# A nanobody against a Desulfobacterales histidine kinase

The target, a histidine kinase from Desulfobacterales or one domain of it: MKDVFTICVLDDEPIVGDRLKPELEEDGYEVEVFTDSASAIRRLDEKCFDIFITDLKMEGVDGMGFLEKVKESCKNSEVIMITGYATLESVRESFVRGAYDVIAKPFRIDEIRAAVKKARSRVRKTRG

The starting binder, a nanobody: EVQLVESGGGLVQAGGSLRLSCVASGITIDGSDLAWYRQPPGNERDWVATITSRGTYYADSVKGRFTVSRDNAKNTLYLQMNSLEPEDTATYYCWDYDAGIWGQGTLVTVSS

The two are predicted to dock like this:
């Protein structure tokens, strides 16, 4: 039934989505990019993505708020947080709230590709 | 070997201006996606500005005050910082998205 894994990228730094989208699409994923949390939240009313990649620090609803919204609305999804400030506290809080992984900014594209591949494997297992 | 070296930091009074440079070696910056990040003392490294072949982008906190530019002939990325405030105090780093590297940083201190 499900032929393509879907990814949502939310980051207010436009270059993040612009670089990630073509690379992840080359890997066979369907990718949608958002630069503001309000737009991404509105999209959740229409569909759940398999994997979310979200910046922690944003205007409006921040990445922790977005993570909570995703976990409420999309039980089978995994969330990868990206952050410019990977303190023990912020990393721990992300995992307590249900993040699959936390990656420091700036990051290499290959770090994201690897995290997505691992998250995809977990999503497949939970769907059976 | 690809290397980025930031310079131009220093002590400046609030309201002042400063221009930072980032000289690349081992790569040409022509066609690269490049950014400035900054790390205030005791805080996270924050995005400041990005320059691509398609344009320039700025964090809201610096819009209207900072300008990113490049000189391909000198293989150098610049950050012009105007109307500086104490909150701009940080170590500034340039980042090359294609090479996945950044430099050692240059310290900017803005006194009130």
């Amino acid at each position: 039934m499900k032929d393509v894994f879907t990814i949502c990228v939310l980051d207010d730094e436009p270059i993040v989505g612009d670089r990630l989208k073509p690379e992840l699409e080359e890997d066979g994923y369907e990718v949608e990019v958002f630069t503001d949390s309000a737009s991404a939240i509105r999209r959740l009313d229409e569909k759940c993505f398999d994997i979310f990649i979200t910046d922690l620090k944003m205007e409006g609803v921040d990445g922790m708020g977005f993570l909570e919204k995703v976990k409420e609305s999309c039980k089978n999804s995994e969330v990868i947080m990206i952050t410019g400030y990977a303190t023990l506290e912020s990393v721990r809080e992300s995992f307590v709230r249900g993040a699959y992984d936390v990656i420091a900014k700036p990051f290499r594209i290959d770090e994201i590709r690897a995290a997505v591949k691992k998250a995809r494997s977990r999503v497949r297992k939970t769907r059976g | 070997e690809v290397q980025l070296v930031e310079s131009g930091g220093g002590l400046v009074q609030a309201g002042g201006s400063l221009r930072l440079s980032c000289v690349a070696s081992g790569i040409t910056i022509d066609g690269s996606d490049l950014a400035w990040y900054r790390q205030p003392p005791g805080n996270e490294r924050d995005w400041v500005a990005t320059i691509t072949s398609r344009g320039t982008y700025y964090a809201d906190s610096v819009k209207g005050r900072f300008t990113v530019s490049r000189d391909n002939a000198k293989n150098t990325l610049y950050l012009q910082m105007n109307s500086l405030e104490p909150e701009d105090t940080a170590t500034y780093y340039c980042w090359d998205y294609d090479a996945g590297i950044w430099g050692q940083g240059t310290l900017v201190t803005v006194s009130s």

The site combined a helix, carrying target Pro14, Ile15, Asp18 and Arg19, with loops that included target Glu13 and the stretch Pro106, Phe107 and Arg108. The nanobody met it with its framework and all three binding loops (CDRs). Numbering is sequential along each chain and follows no antibody scheme.

Every structure and effect on binding described here was computed, not measured. Each variant was compared with its parent, the best design at that point.

## The CDRs against the helix and the target's Arg108 loop

D33E+D98P changed two binder aspartates, in CDR1 and CDR3, that formed salt bridges with target Arg19; Asp33 also touched target Ile15. Here's what the pair did to this binder: it lowered predicted affinity. No reliable pose emerged, so disruption of those bridges was only a plausible cause. The starting design stayed.

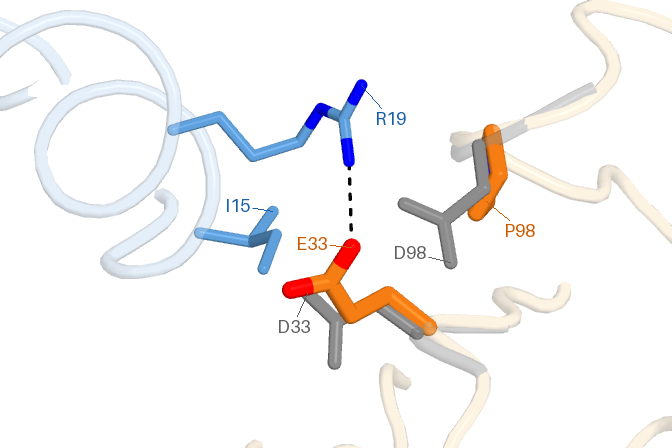
D33E+D98P beside target Ile15 and Arg19, with old side chains gray, new ones orange and target residues blue. Throughout, dashed lines are the polar contacts of just the one model drawn; the text follows the consensus of the predictions, so the two can differ.

Y57T+G100E replaced a CDR2 tyrosine resting on target Pro14 and a CDR3 glycine that grazed target Arg108. Introduced into the binder, the pair improved predicted affinity and was kept. Thr57 made no lasting contact, and binder Tyr37 lost its hydrogen bond to target Glu13. Glu100, however, lay against target Arg108, forming a salt bridge and a backbone hydrogen bond, and also hydrogen-bonded to the backbone of target Ile109. These additions may have outweighed the losses.

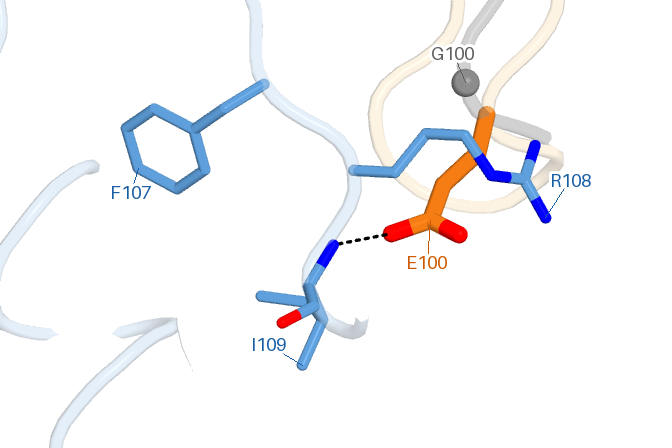
G100E with target Phe107, Arg108 and Ile109.

D33G+Y97D removed the Asp33 side chain and a CDR3 ring, both in contact with target Ile15 and Arg19. The predicted consequence for complex formation was a large loss, and the parent stood. The variant could not be placed confidently; stripping two side chains from the same patch probably left it poorly covered.

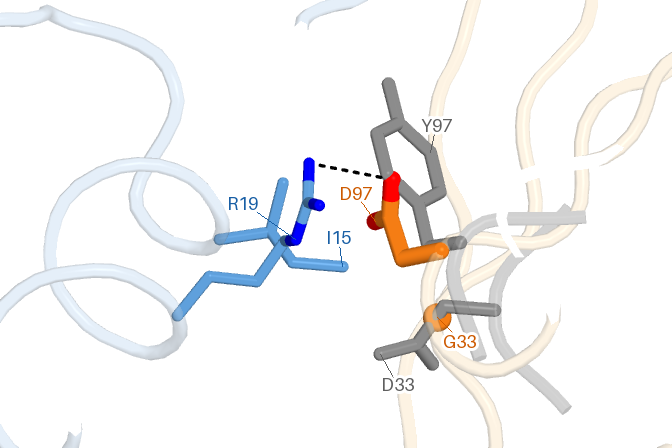
D33G+Y97D with target Ile15 and Arg19.

G55R+E100F altered a CDR2 glycine with no steady contact and the glutamate paired with target Arg108. Together they raised predicted affinity, giving a new parent. Arg55 formed a salt bridge with target Asp18, while Phe100 spread across target Pro106, Phe107 and Arg108. The pose shifted, rearranging framework contacts and restoring the hydrogen bond from binder Tyr37 to target Glu13. Either the charge pair or the broad aromatic contact could have helped.

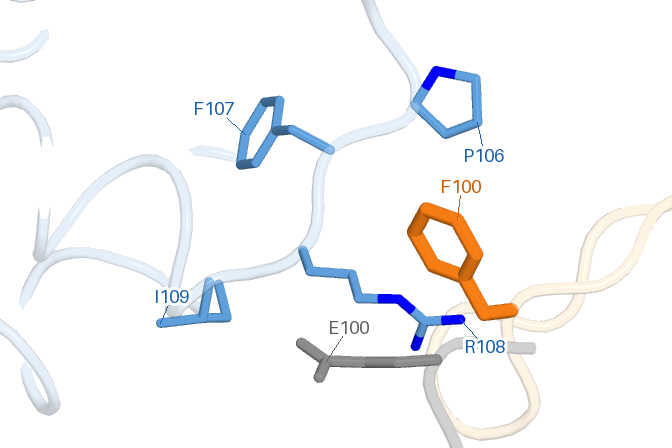
E100F with target Pro106, Phe107, Arg108 and Ile109.

Y97F+F100L changed two CDR3 rings, the first against target Ile15 and Arg19, the second across target Pro106 to Arg108. In this variant predicted affinity was compromised, and the parent remained. Phe97 preserved the packing and binder Arg54 gained a salt bridge with target Asp18, but Leu100 reached only target Arg108. Reduced loop coverage seemed the likelier cause, although the mutations were not separated.

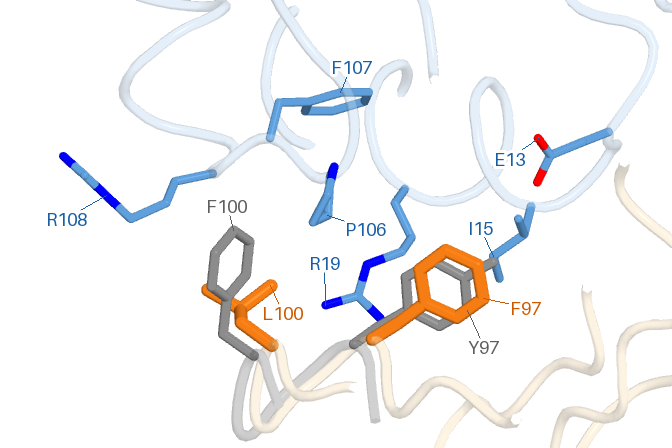
Y97F+F100L with target Glu13, Ile15, Arg19 and Pro106 to Arg108.

T57D+D98R replaced the threonine, which by then touched target Pro14, and an aspartate bridged to target Arg19. The computed consequence was a large loss of binding, and both were discarded. There was no trustworthy pose to inspect, but an arginine facing target Arg19 would be expected to turn attraction into repulsion.

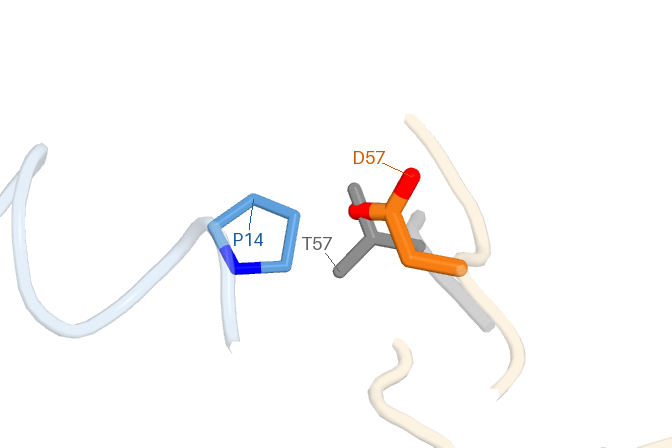
T57D with target Pro14.

## Around target Ile15 and Arg19

T50A trimmed a CDR2 threonine that leaned on target Ile15. Here's what that did: it raised predicted affinity, and the mutation was carried forward. Ala50 still touched the isoleucine, and binder Thr52 joined it, although the framework lost packing against target Glu13 and a salt bridge to target Lys57. A small nonpolar side chain may have let the isoleucine settle more snugly against CDR2.

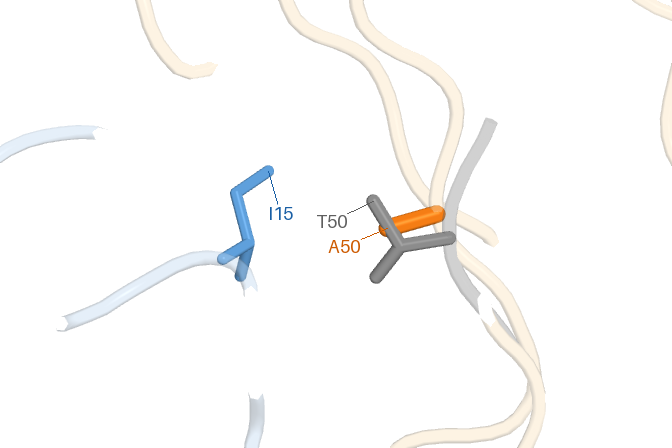
T50A with target Ile15.

S32H+Y97F changed a CDR1 serine with no stable target contact and removed the hydroxyl from the ring against target Ile15 and Arg19. Introduced together, they improved modelled affinity, and both were kept. His32 found no steady partner. Phe97 retained the packing and made a backbone hydrogen bond to target Arg19, while binder Tyr37 again packed against target Glu13. The hydroxyl appeared dispensable, but neither mutation could be credited alone.

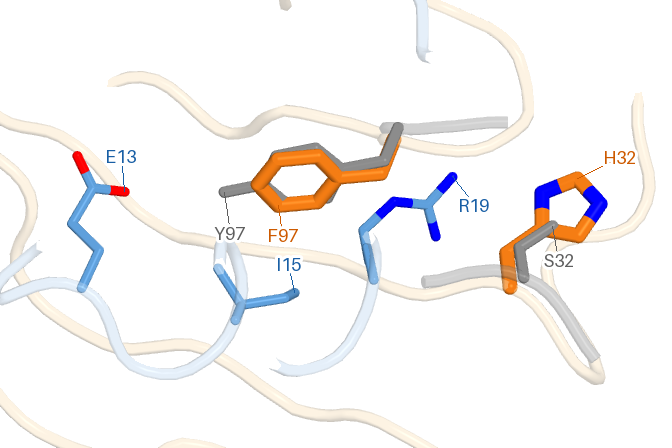
S32H+Y97F with target Glu13, Ile15 and Arg19.

D33S+L34Q replaced the CDR1 aspartate contacting target Ile15 and Arg19, and a leucine that only brushed Ile15. The predicted consequence for complex formation was a loss, so the parent stood. Both new residues made only glancing contact, and target Arg19 lost its salt bridges to binder positions 33 and 98 alike, a likely source of the decline.

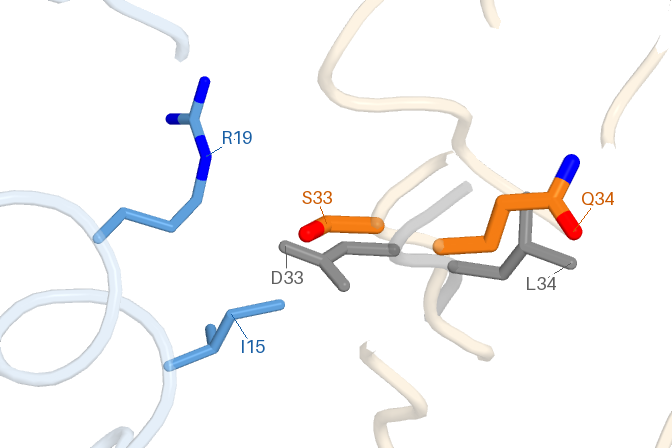
D33S+L34Q with target Ile15 and Arg19.

D98L+F100Y changed the CDR3 partner of target Arg19 and the ring covering target Pro106 to Arg108. The pair sharply lowered predicted affinity and was dropped. Leu98 had no steady contact; Tyr100 hydrogen-bonded to target Arg19 and kept Phe107 and Arg108, but left Pro106. A neutral hydrogen bond apparently could not repay the lost salt bridge and packing.

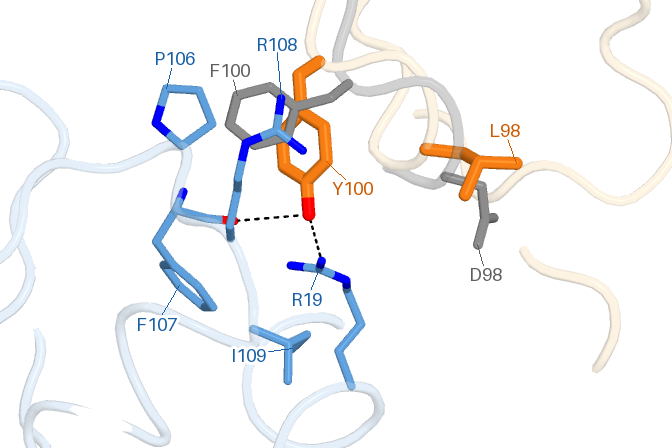
D98L+F100Y with target Arg19 and Pro106 to Ile109.

## CDR2 along the helix, and binder position 100

T57I exchanged the threonine on target Pro14 for a larger, nonpolar residue. Introduced alone, it severely compromised predicted affinity and was not kept. Ile57 still touched the proline, but packing was lost between binder Asp33 and target Ile15, and between binder Tyr37 and target Glu13. The extra bulk may have nudged the binder, though the contacts did not fully explain so large a drop.

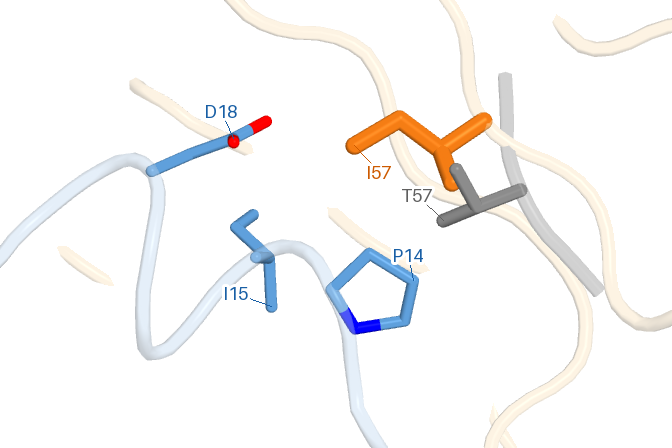
T57I with target Pro14, Ile15 and Asp18.

R55K+F100L altered the arginine paired with target Asp18 and the ring on target Pro106 to Arg108. The modelled consequence was a large loss of binding, leaving the parent in place. Lys55 preserved the salt bridge, whereas Leu100 scarcely reached target Arg108, and binder Glu44 lost a bridge to target Lys57. Both variants containing Leu100 had thus lost loop coverage, suggesting that this surface suited a broad ring.

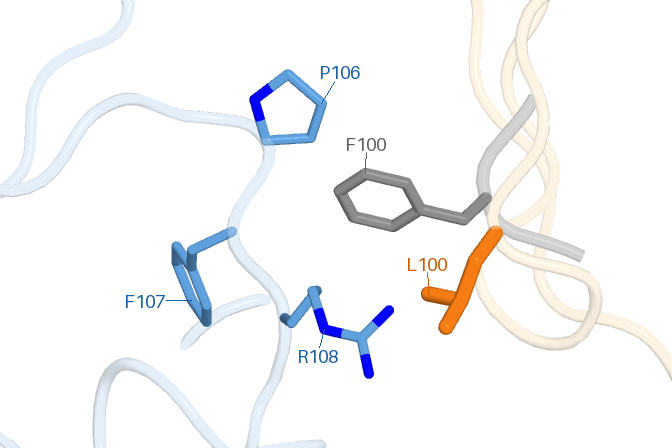
F100L with target Pro106, Phe107 and Arg108.

T56I changed a CDR2 threonine with no consistent target contact. Here's what it did: it left predicted affinity about the same, and it was not adopted. Ile56 also stayed out of contact, which probably explained the indifference. Binder Arg54 gained packing and a salt bridge with target Asp18, to no evident benefit.

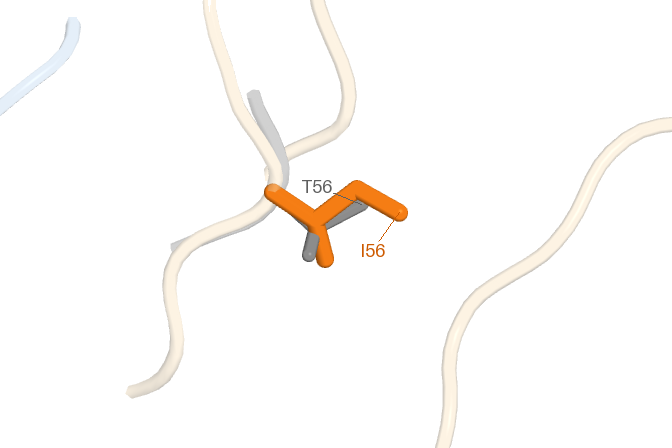
T56I, with no target residue near enough to draw.

T52S removed a methyl group from a CDR2 residue resting against target Ile15. Introduced into the binder, it improved predicted affinity and gave the next parent. Ser52 only skimmed the isoleucine, while binder Arg54 came to lie against target Asp18. As at position 50, less bulk may have let CDR2 fit the helix better.

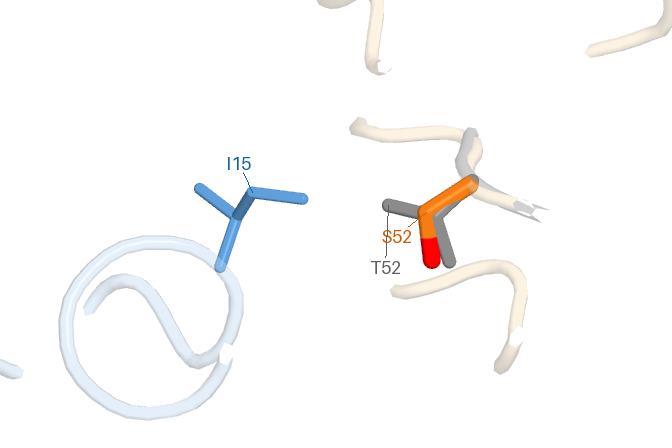
T52S with target Ile15.

R54H+R55D replaced both binder arginines at target Asp18: Arg54 touched it and hydrogen-bonded to its backbone, and Arg55 supplied the salt bridge. The predicted consequence for complex formation was a loss, and the arginines stayed. Neither replacement held a contact, consistent with this acidic spot preferring long, positive side chains.

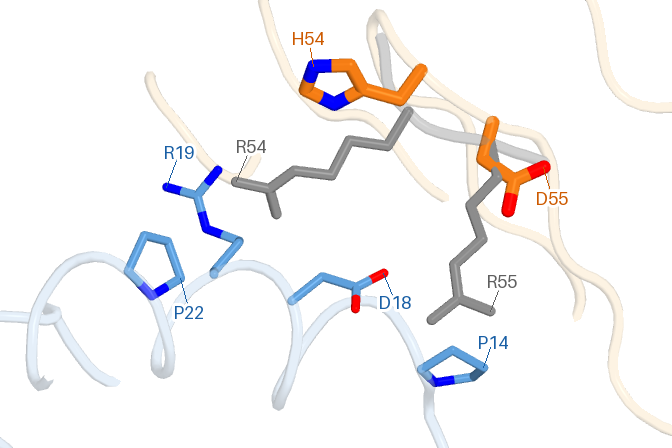
R54H+R55D with target Pro14, Asp18, Arg19 and Pro22.

## CDR3 and the helix's charged residues

D98E lengthened the CDR3 acid paired with target Arg19 by one methylene. It left predicted affinity essentially unchanged, and the parent was retained. Glu98 made the same salt bridge, suggesting that charge mattered more here than exact length.

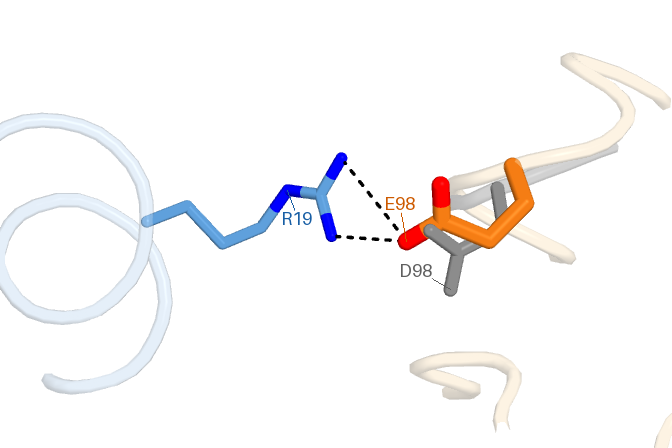
D98E with target Arg19.

D33T+D98A neutralized both binder acids at target Arg19, one of which also touched target Ile15. With these mutations, predicted affinity was badly compromised, and neither was kept. No dependable pose resulted, but the outcome fitted the idea that the arginine needed negative partners.

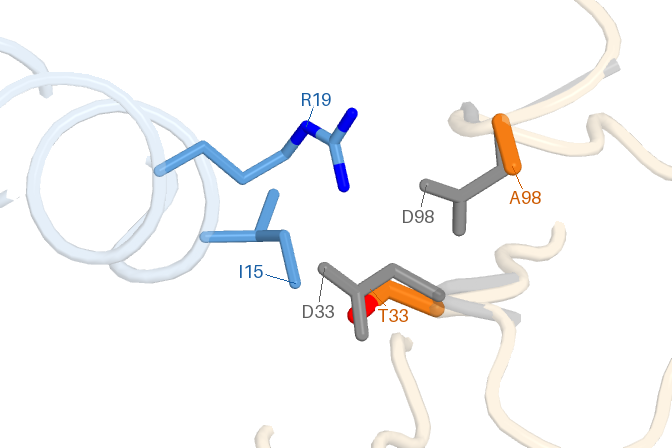
D33T+D98A laid onto the parent's pose, with target Ile15 and Arg19.

F97H+D98E changed the ring against target Ile15 and Arg19 and the neighboring acid bridged to that arginine. The computed consequence was a loss of binding, so the parent stood. Both new residues kept their partners, leaving no obvious explanation in the contacts. Since D98E alone had been neutral, histidine was the likelier cause, perhaps because its smaller, more polar ring suited the isoleucine less well.

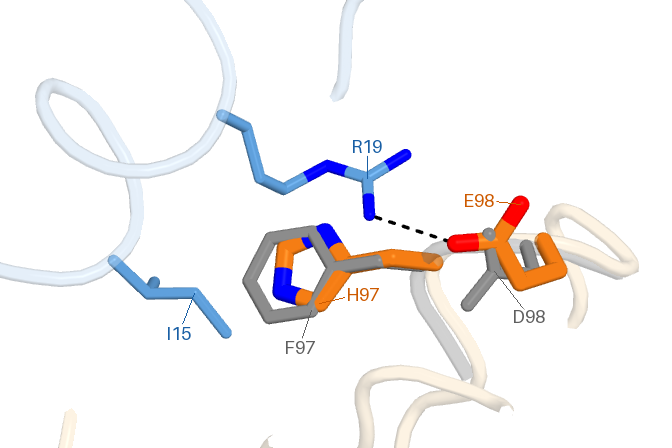
F97H+D98E with target Ile15 and Arg19.

R55G+F97W removed the arginine bridged to target Asp18 and enlarged the ring on target Ile15 and Arg19. Here's what the pair did: it greatly lowered predicted affinity, and it was set aside. Trp97 additionally reached target Val16, Pro106 and Phe107, and the framework gained contacts. But Gly55 had no steady partner, and binder Phe100 lost target Pro106 and Phe107. The tryptophan may have competed with Phe100, though its effect could not be separated from the missing salt bridge.

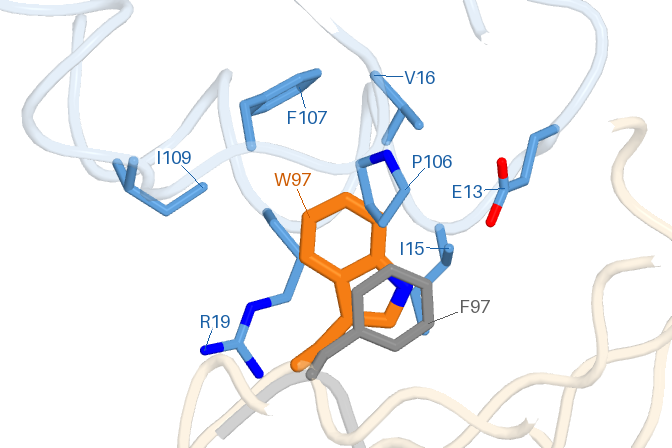
F97W with target Glu13, Ile15, Val16, Arg19, Pro106, Phe107 and Ile109.

## The whole interface

The best design was the parent produced by T52S, carrying S32H+T50A+T52S+G55R+Y57T+Y97F+G100F relative to the start. Its predicted binding was far better than the starting nanobody's, and its interface was modelled with confidence.

Its sequence: EVQLVESGGGLVQAGGSLRLSCVASGITIDGHDLAWYRQPPGNERDWVAAISSRRTTYADSVKGRFTVSRDNAKNTLYLQMNSLEPEDTATYYCWDFDAFIWGQGTLVTVSS

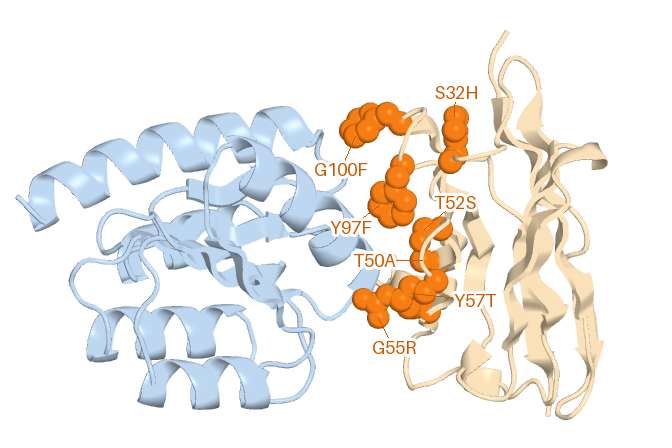
The final complex, with the target pale blue, the binder pale orange and side chains differing from the start as orange spheres.

The predictions favored complementary charges along the helix: acids at binder positions 33 and 98 for target Arg19, and arginines at 54 and 55 for target Asp18. Around target Ile15 they favored small binder residues, Ala50 and Ser52, together with Phe97. Binder Thr57 suited target Pro14, and binder Phe100 covered target Pro106 to Arg108. The unmutated framework completed the interface, with Tyr37 and Trp47 at target Glu13, Glu44 and Arg45 at target Tyr85, and Trp102 joining CDR3 Trp95 at target Pro106.

The predictions disfavored isoleucine at binder position 57. They also disfavored, on evidence from paired mutations, removing those complementary charges, placing leucine at 100, or putting histidine or tryptophan at 97.